The target was an excisionase family DNA binding domain-containing protein from Campylobacter ureolyticus, possibly a single domain of it, and the binder was a nanobody.

Target sequence: MENTITKQTPRMLRASQVAKLYSVSIPTVWRLVASGKLKTIKPTANITLFKADEVDEFFTTDIRTDKKD

Starting nanobody: QVQLVESGGGSVQAGGSLRLSCAASGYTDDIYRVAWFRQAPGKGDERVAVIITGIGITNYADSVKGRFTISQDNAKNTVYLQMNSLKPEDTALYYCASQDFTYGRRTPVNWGQGTQVTVSS

Here is the predicted structure of the unmutated complex.
Amino acid sequence: MENTITKQTPRMLRASQVAKLYSVSIPTVWRLVASGKLKTIKPTANITLFKADEVDEFFTTDIRTDKKD
Amino acid sequence: QVQLVESGGGSVQAGGSLRLSCAASGYTDDIYRVAWFRQAPGKGDERVAVIITGIGITNYADSVKGRFTISQDNAKNTVYLQMNSLKPEDTALYYCASQDFTYGRRTPVNWGQGTQVTVSS
């Protein structure tokens, strides 16, 4: 097996990849940014990225529940 | 501040249908999580279905897939659970819960009071 030894880096996604991964439209991805649900990273003026871990956490549909009363 | 009110429970024969409603108030935007849970006598809570409002992403427990549908009406801040092909084992107290998620942080859970569903054979 050929491997390049690299340091572990966060997986980064473009808006189209987020949309495809979670079956939402690209405008929906931008609506999530505008409403404060997802954050963007702009390494250059022409590139906008999302941290995959943060996207995955948002799209985890569970609710953390406490005992009622 | 956030308040949830359930309605639509009742008694129905096996094979029948019911629609539950969860009316939410106190949210400032249209994107938050709502889930339906149920508690049958002598059993723990089961998460039945979840929706992320505003964007319509859903998830279902295996026990209800294909029979139950969660949906929303943003104009009324109401989430519905359409329950079809009901079975006696669906008998439970059904209650809704909501939670916001912003910038990687979850808010405390808001609970409804519950509505009883009884399915007889």

The site comprised two stretches of helix and loop on the target. One ran from Val24 to Lys39 and presented the basic Lys37; the other, from Glu57 to Thr65, mixed acidic side chains with the hydrophobic Phe58 and Ile63. Residues are numbered sequentially along each chain, not by an antibody scheme. All structures and binding outcomes described here were computed rather than measured. Each mutant was compared with its parent, the best design up to that point, and only substitutions that ranked better were carried forward.

## Ile57Leu

Ile57Leu, in CDR2, was predicted to be neutral. Isoleucine lay against target Val24 and Phe59, whereas leucine reached only Phe59, suggesting that the Val24 contact contributed little.

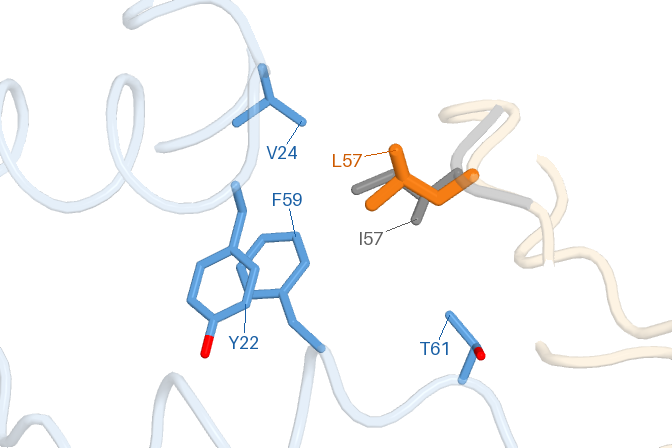
Ile57Leu near target Val24 and Phe59, with the old side chain gray, the new one orange and target residues blue. Dashes in these pictures mark polar contacts in a single prediction; some don't hold up in repeat predictions, and the text doesn't count them.

## Tyr103His

The CDR3 mutant Tyr103His ranked about level with the parent. Histidine still rested against target Gly36 and Lys39, although the backbone hydrogen bond to Gly36 disappeared, as did the bond from binder Thr102 to target Lys37. A smaller ring apparently sufficed in this setting.

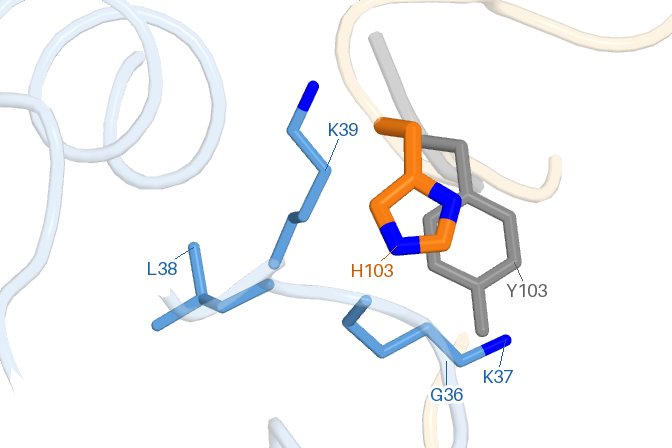
Tyr103His beside target Gly36, Lys37, Leu38 and Lys39.

## Tyr103Phe

Tyr103Phe left predicted binding essentially unchanged. Phenylalanine preserved the packing against target Gly36 and Lys39 and the backbone bond to Gly36, so the tyrosine hydroxyl seemed dispensable.

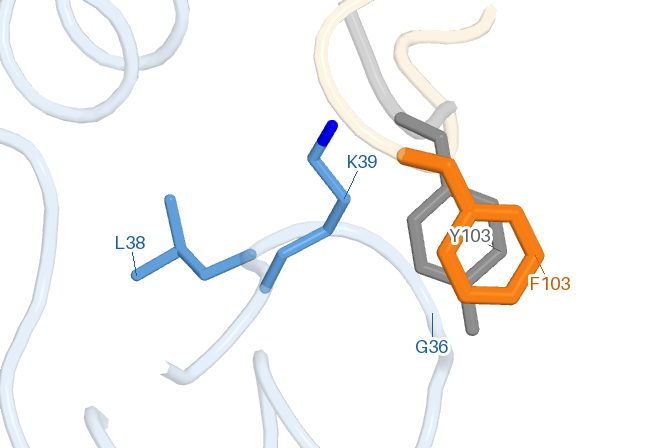
Tyr103Phe beside target Gly36, Leu38 and Lys39.

## Phe101Trp

Phe101Trp, in CDR3, had a neutral predicted effect. Both rings contacted target Glu57 and Phe58. The tryptophan backbone gained a hydrogen bond to target Lys37 while binder Thr102 lost one, perhaps an even exchange.

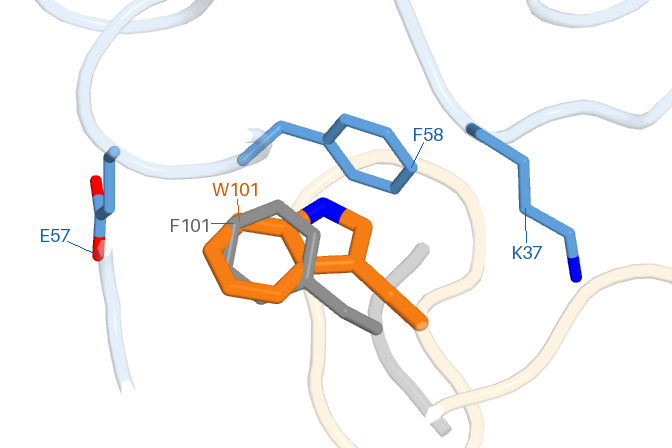
Phe101Trp with target Lys37, Glu57 and Phe58.

## Val50Asp

The CDR2 substitution Val50Asp ranked neither better nor worse. It gave up packing against target Thr61 and placed a negative charge near target Asp62, while binder Asn59 and Gln99 lost hydrogen bonds. New contacts from binder Arg33 and Arg106 to target Thr61 may have compensated.

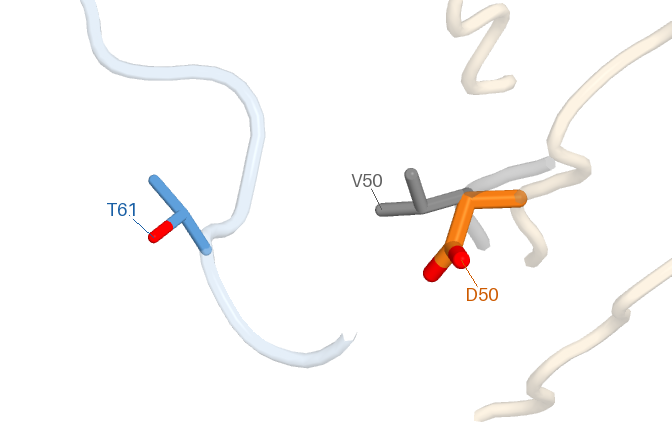
Val50Asp next to target Thr61.

## Phe101Val

Phe101Val was predicted to be beneficial and entered the parent. Valine retained the contacts with target Glu57 and Phe58, and binder Ile31 now also reached Phe58. Binder Tyr103 moved its backbone bond from target Gly36 to Lys37, although binder Asn59 and Thr102 lost hydrogen bonds. Since tryptophan had brought no gain, the smaller side chain may have let neighbouring residues settle closer.

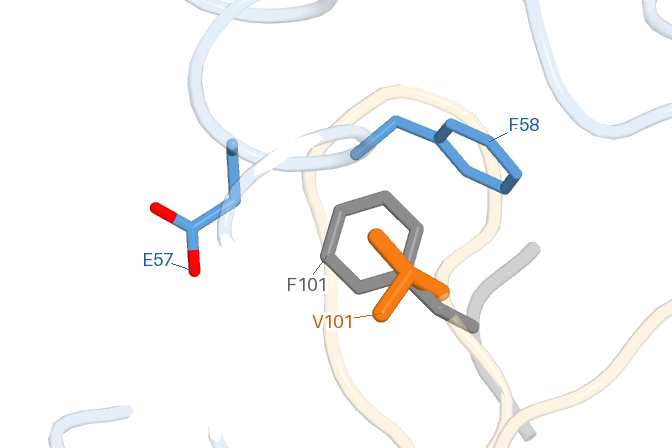
Phe101Val with target Glu57 and Phe58.

## Arg106Pro

With Arg106Pro, in CDR3, predicted binding was far weaker. Arginine had formed a salt bridge with target Glu57 and hydrogen bonds to the target backbone at Glu57, Thr60 and Asp62. Proline, uncharged and unable to donate hydrogen bonds, kept only a contact with target Arg64, which probably explains the loss.

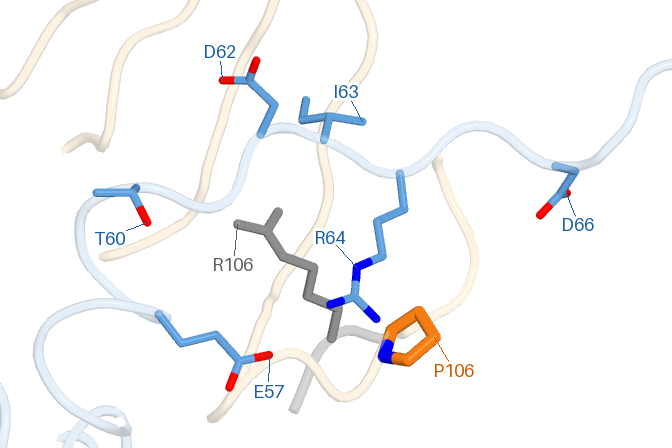
Arg106Pro among target Glu57, Thr60, Asp62 and Arg64.

## Gln99Ile

The CDR3 mutant Gln99Ile ranked far worse. It exchanged a hydrogen bond to the backbone of target Arg64 for hydrophobic contact with target Ile63, and binder Arg33, Val50 and Ile55 also lost contacts. Nonpolar packing appeared a poor replacement for an amide that satisfied the target's main chain.

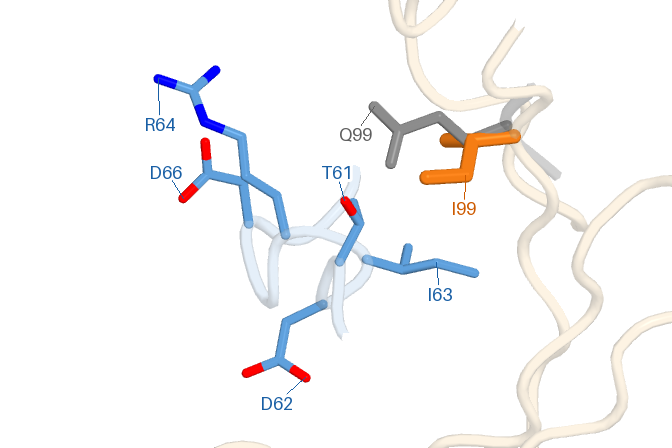
Gln99Ile near target Ile63 and Arg64.

## Thr102Ile

The predicted effect of Thr102Ile, in CDR3, was positive, and it was retained. Both side chains merely grazed target Gly36 and Lys37, so direct contacts did not explain the gain. It may have arisen elsewhere: binder Phe37 met target Thr65, binder Asp100 packed against target Lys37, and the salt bridge to target Asp62 passed from binder Arg47 to Arg106.

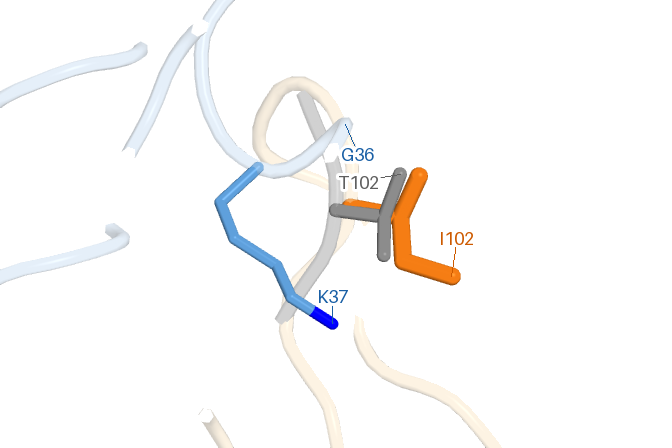
Thr102Ile near target Gly36 and Lys37.

## Ile102Phe

Ile102Phe was predicted to be deleterious. The ring, like isoleucine, made only marginal contact with target Gly36 and Lys37. The packing recently gained by binder Phe37 and Asp100 vanished, along with the bond from binder Arg33 to target Thr60. Isoleucine may have supported the loop's shape better than either threonine or phenylalanine.

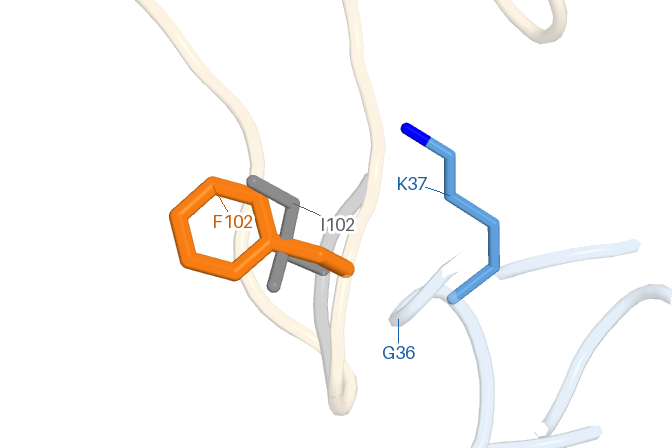
Ile102Phe near target Gly36 and Lys37.

## Tyr103His revisited

In the parent carrying Val101 and Ile102, Tyr103His ranked far worse. Tyrosine now lay along target Gly36 through Lys39, with a backbone bond to Lys37, whereas histidine only brushed Lys39. The binder shifted, and its CDR2 lost contacts with target Thr28 and Arg31. The previously neutral substitution probably became costly because the remodelled CDR3 relied more on this ring.

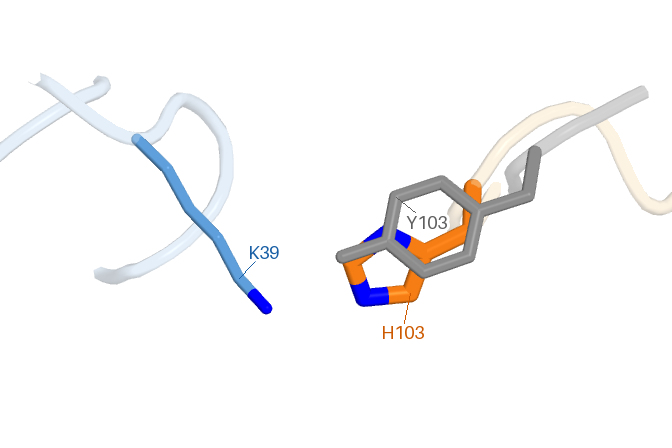
Tyr103His near target Lys39, with the parent superimposed on the new pose.

## Asp29Ser

Asp29Ser, in CDR1, made no appreciable difference to predicted binding. A salt bridge with target Lys37 became a hydrogen bond, perhaps tolerated because binder Asp100 still supplied a countercharge.

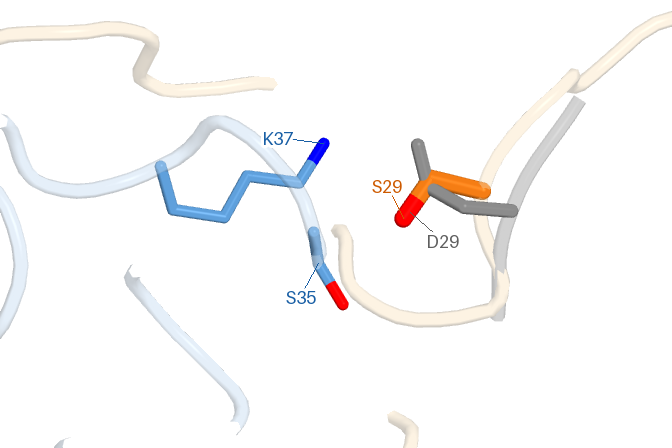
Asp29Ser with target Ser35 and Lys37.

## Arg106Lys

Arg106Lys had a strongly negative predicted effect. Lysine kept the salt bridge with target Glu57, but lost that with target Asp62 and the bonds to the target backbone at Glu57, Thr60 and Asp62. Together with the proline mutant, this suggested that the site needed arginine's branched array of hydrogen-bond donors, beyond positive charge alone.

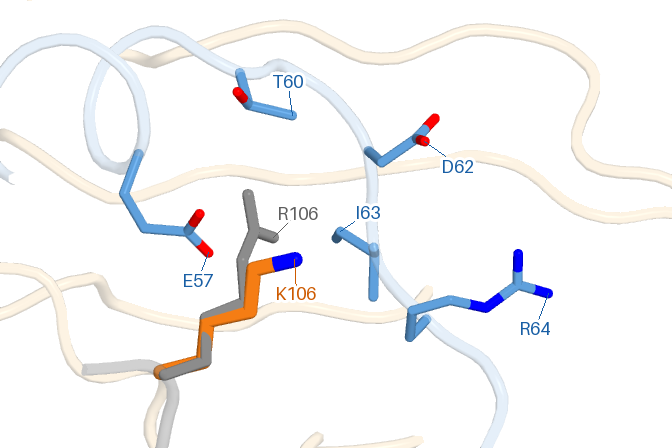
Arg106Lys among target Glu57, Thr60, Asp62 and Arg64.

## Arg33Ala

The CDR1 substitution Arg33Ala was predicted to be severely deleterious. Arginine had hydrogen-bonded to the target backbone at Phe58 and Thr60 and leaned on target Ile63, which alanine scarcely reached. Binder Arg106 also lost bonds to target Thr60 and Asp62, so truncation probably loosened the surrounding network.

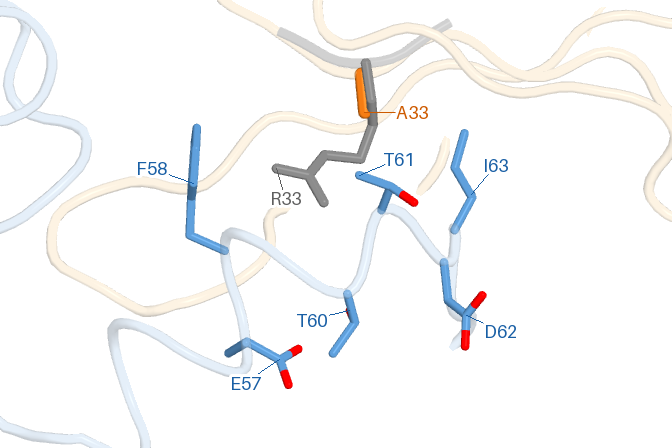
Arg33Ala facing target Phe58, Thr60 and Ile63.

## Arg33Tyr

Arg33Tyr gave stronger predicted binding and was carried forward. Tyrosine kept the bond to the backbone of target Phe58 and added packing against that residue, while giving up target Thr60 and Ile63. Binder Arg47 regained its salt bridge with target Asp62, and binder Asn59 bonded to the backbone of target Thr61. Given the alanine result, reach and hydrogen bonding seemed more important here than charge.

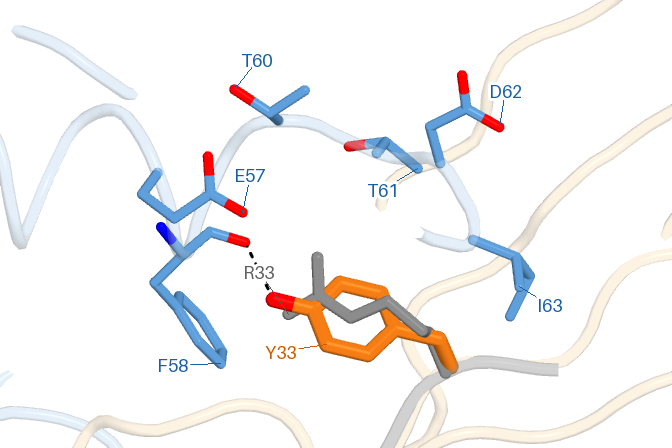
Arg33Tyr facing target Phe58, Thr60 and Ile63.

## Asp100Asn

Asp100Asn, in CDR3, ranked far worse than the parent. The salt bridge with target Lys37 became a hydrogen bond, and binder Ile55 and Arg106 lost contacts with target Phe58 and Thr60, respectively. Because aspartate and asparagine are similar in shape, the missing charge was the likeliest cause.

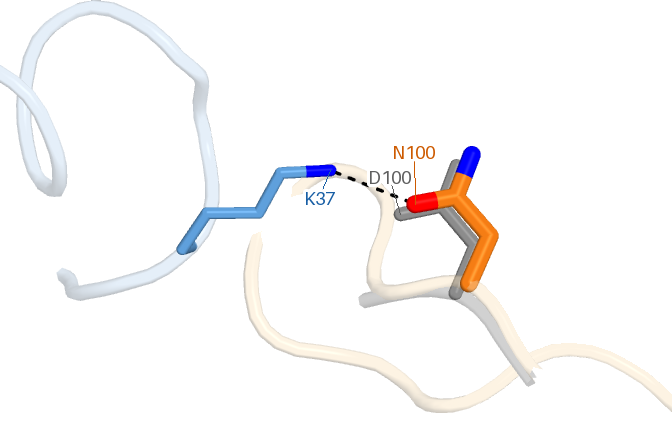
Asp100Asn opposite target Lys37.

## Ile52Val

For the CDR2 mutant Ile52Val, predicted binding was much weaker. Isoleucine spanned target Phe58 and Thr61, but valine, one carbon smaller, touched only Phe58. Binder Ile55 also left target Phe58, and binder Gly104 lost its backbone bond to target Gly36. Extra packing by binder Tyr33 apparently could not compensate.

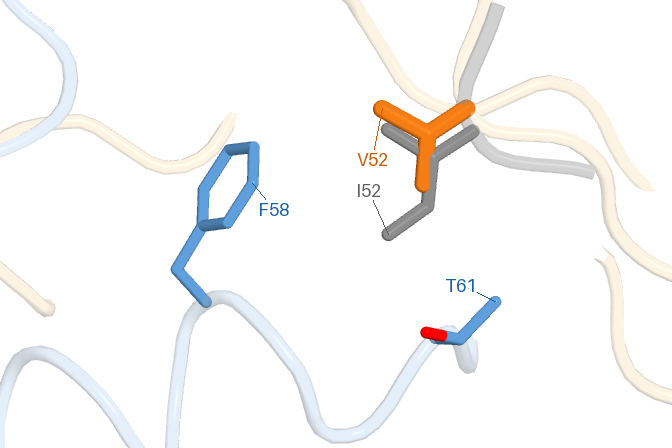
Ile52Val with target Phe58 and Thr61.

## Asn59Leu

The predicted effect of Asn59Leu, in CDR2, was large and negative. Leucine still contacted target Thr61, but its side chain could not hydrogen-bond to that backbone, and binder Ile55, Ile57 and Arg106 lost contacts too. The amide probably helped position the target loop in this parent.

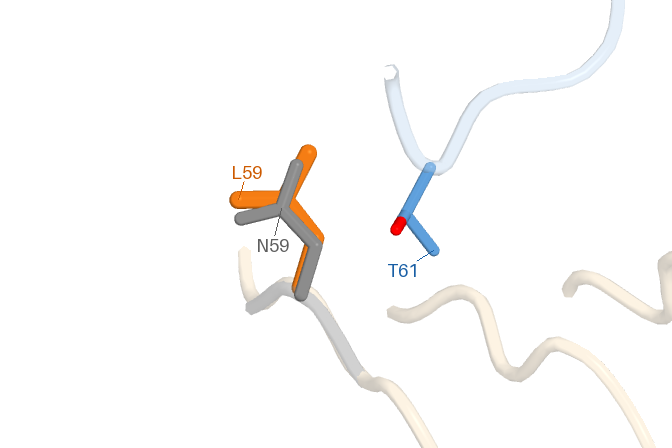
Asn59Leu beside target Thr61.

## Ile31Glu

Ile31Glu, in CDR1, ranked worse. Glutamate kept the contacts with target Leu32 and Lys37 and added a hydrogen bond to target Ser35. However, it no longer packed against target Arg31, which also lost its bond to binder Gly54. The new polar contact seemingly did not repay the lost packing and the cost of partly burying a charge.

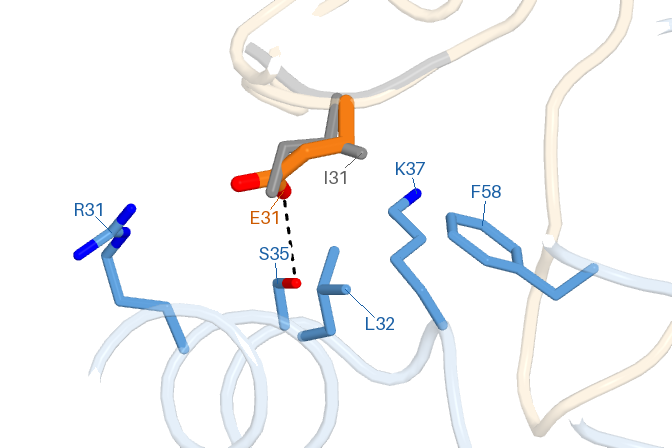
Ile31Glu among target Arg31, Leu32, Ser35 and Lys37.

## The resulting design

The best design carried Arg33Tyr/Phe101Val/Thr102Ile. It ranked far better than the starting nanobody, and its interface was predicted with confidence.

Final sequence: QVQLVESGGGSVQAGGSLRLSCAASGYTDDIYYVAWFRQAPGKGDERVAVIITGIGITNYADSVKGRFTISQDNAKNTVYLQMNSLKPEDTALYYCASQDVIYGRRTPVNWGQGTQVTVSS

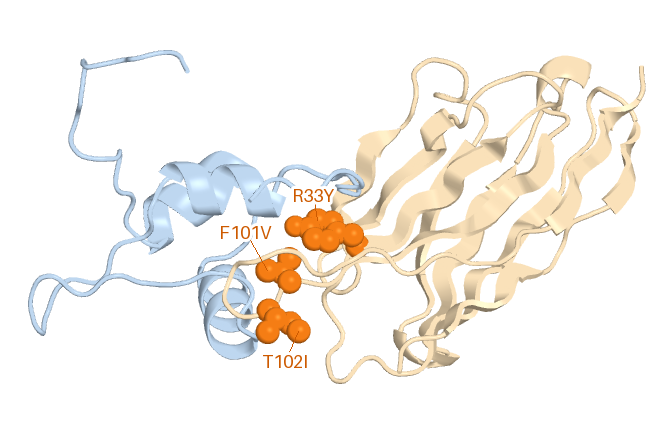
The final complex, with the target pale blue, the binder pale orange and the Arg33Tyr/Phe101Val/Thr102Ile side chains as orange spheres.

The predictions favored a binder that hydrogen-bonded to the target's main chain between Glu57 and Arg64. On the binder, this meant arginine at 106, amides at 59 and 99, and a long hydrogen-bonding side chain at 33, preferably tyrosine. They also favored aspartate at 100 opposite target Lys37, isoleucines at 31 and 52 for hydrophobic packing, and the β-branched valine and isoleucine at 101 and 102 over aromatic residues. Binder positions 29, 50 and 57 tolerated the substitutions tried.

The changes to avoid, according to the predictions, were replacing the main-chain-binding side chains with nonpolar ones, removing the charge at 100, introducing an acid at 31, and placing histidine at 103 once CDR3 had been remodelled. Even the conservative Arg106Lys and Ile52Val were strongly disfavored, suggesting that this target required particular side-chain shapes as well as the appropriate chemistry.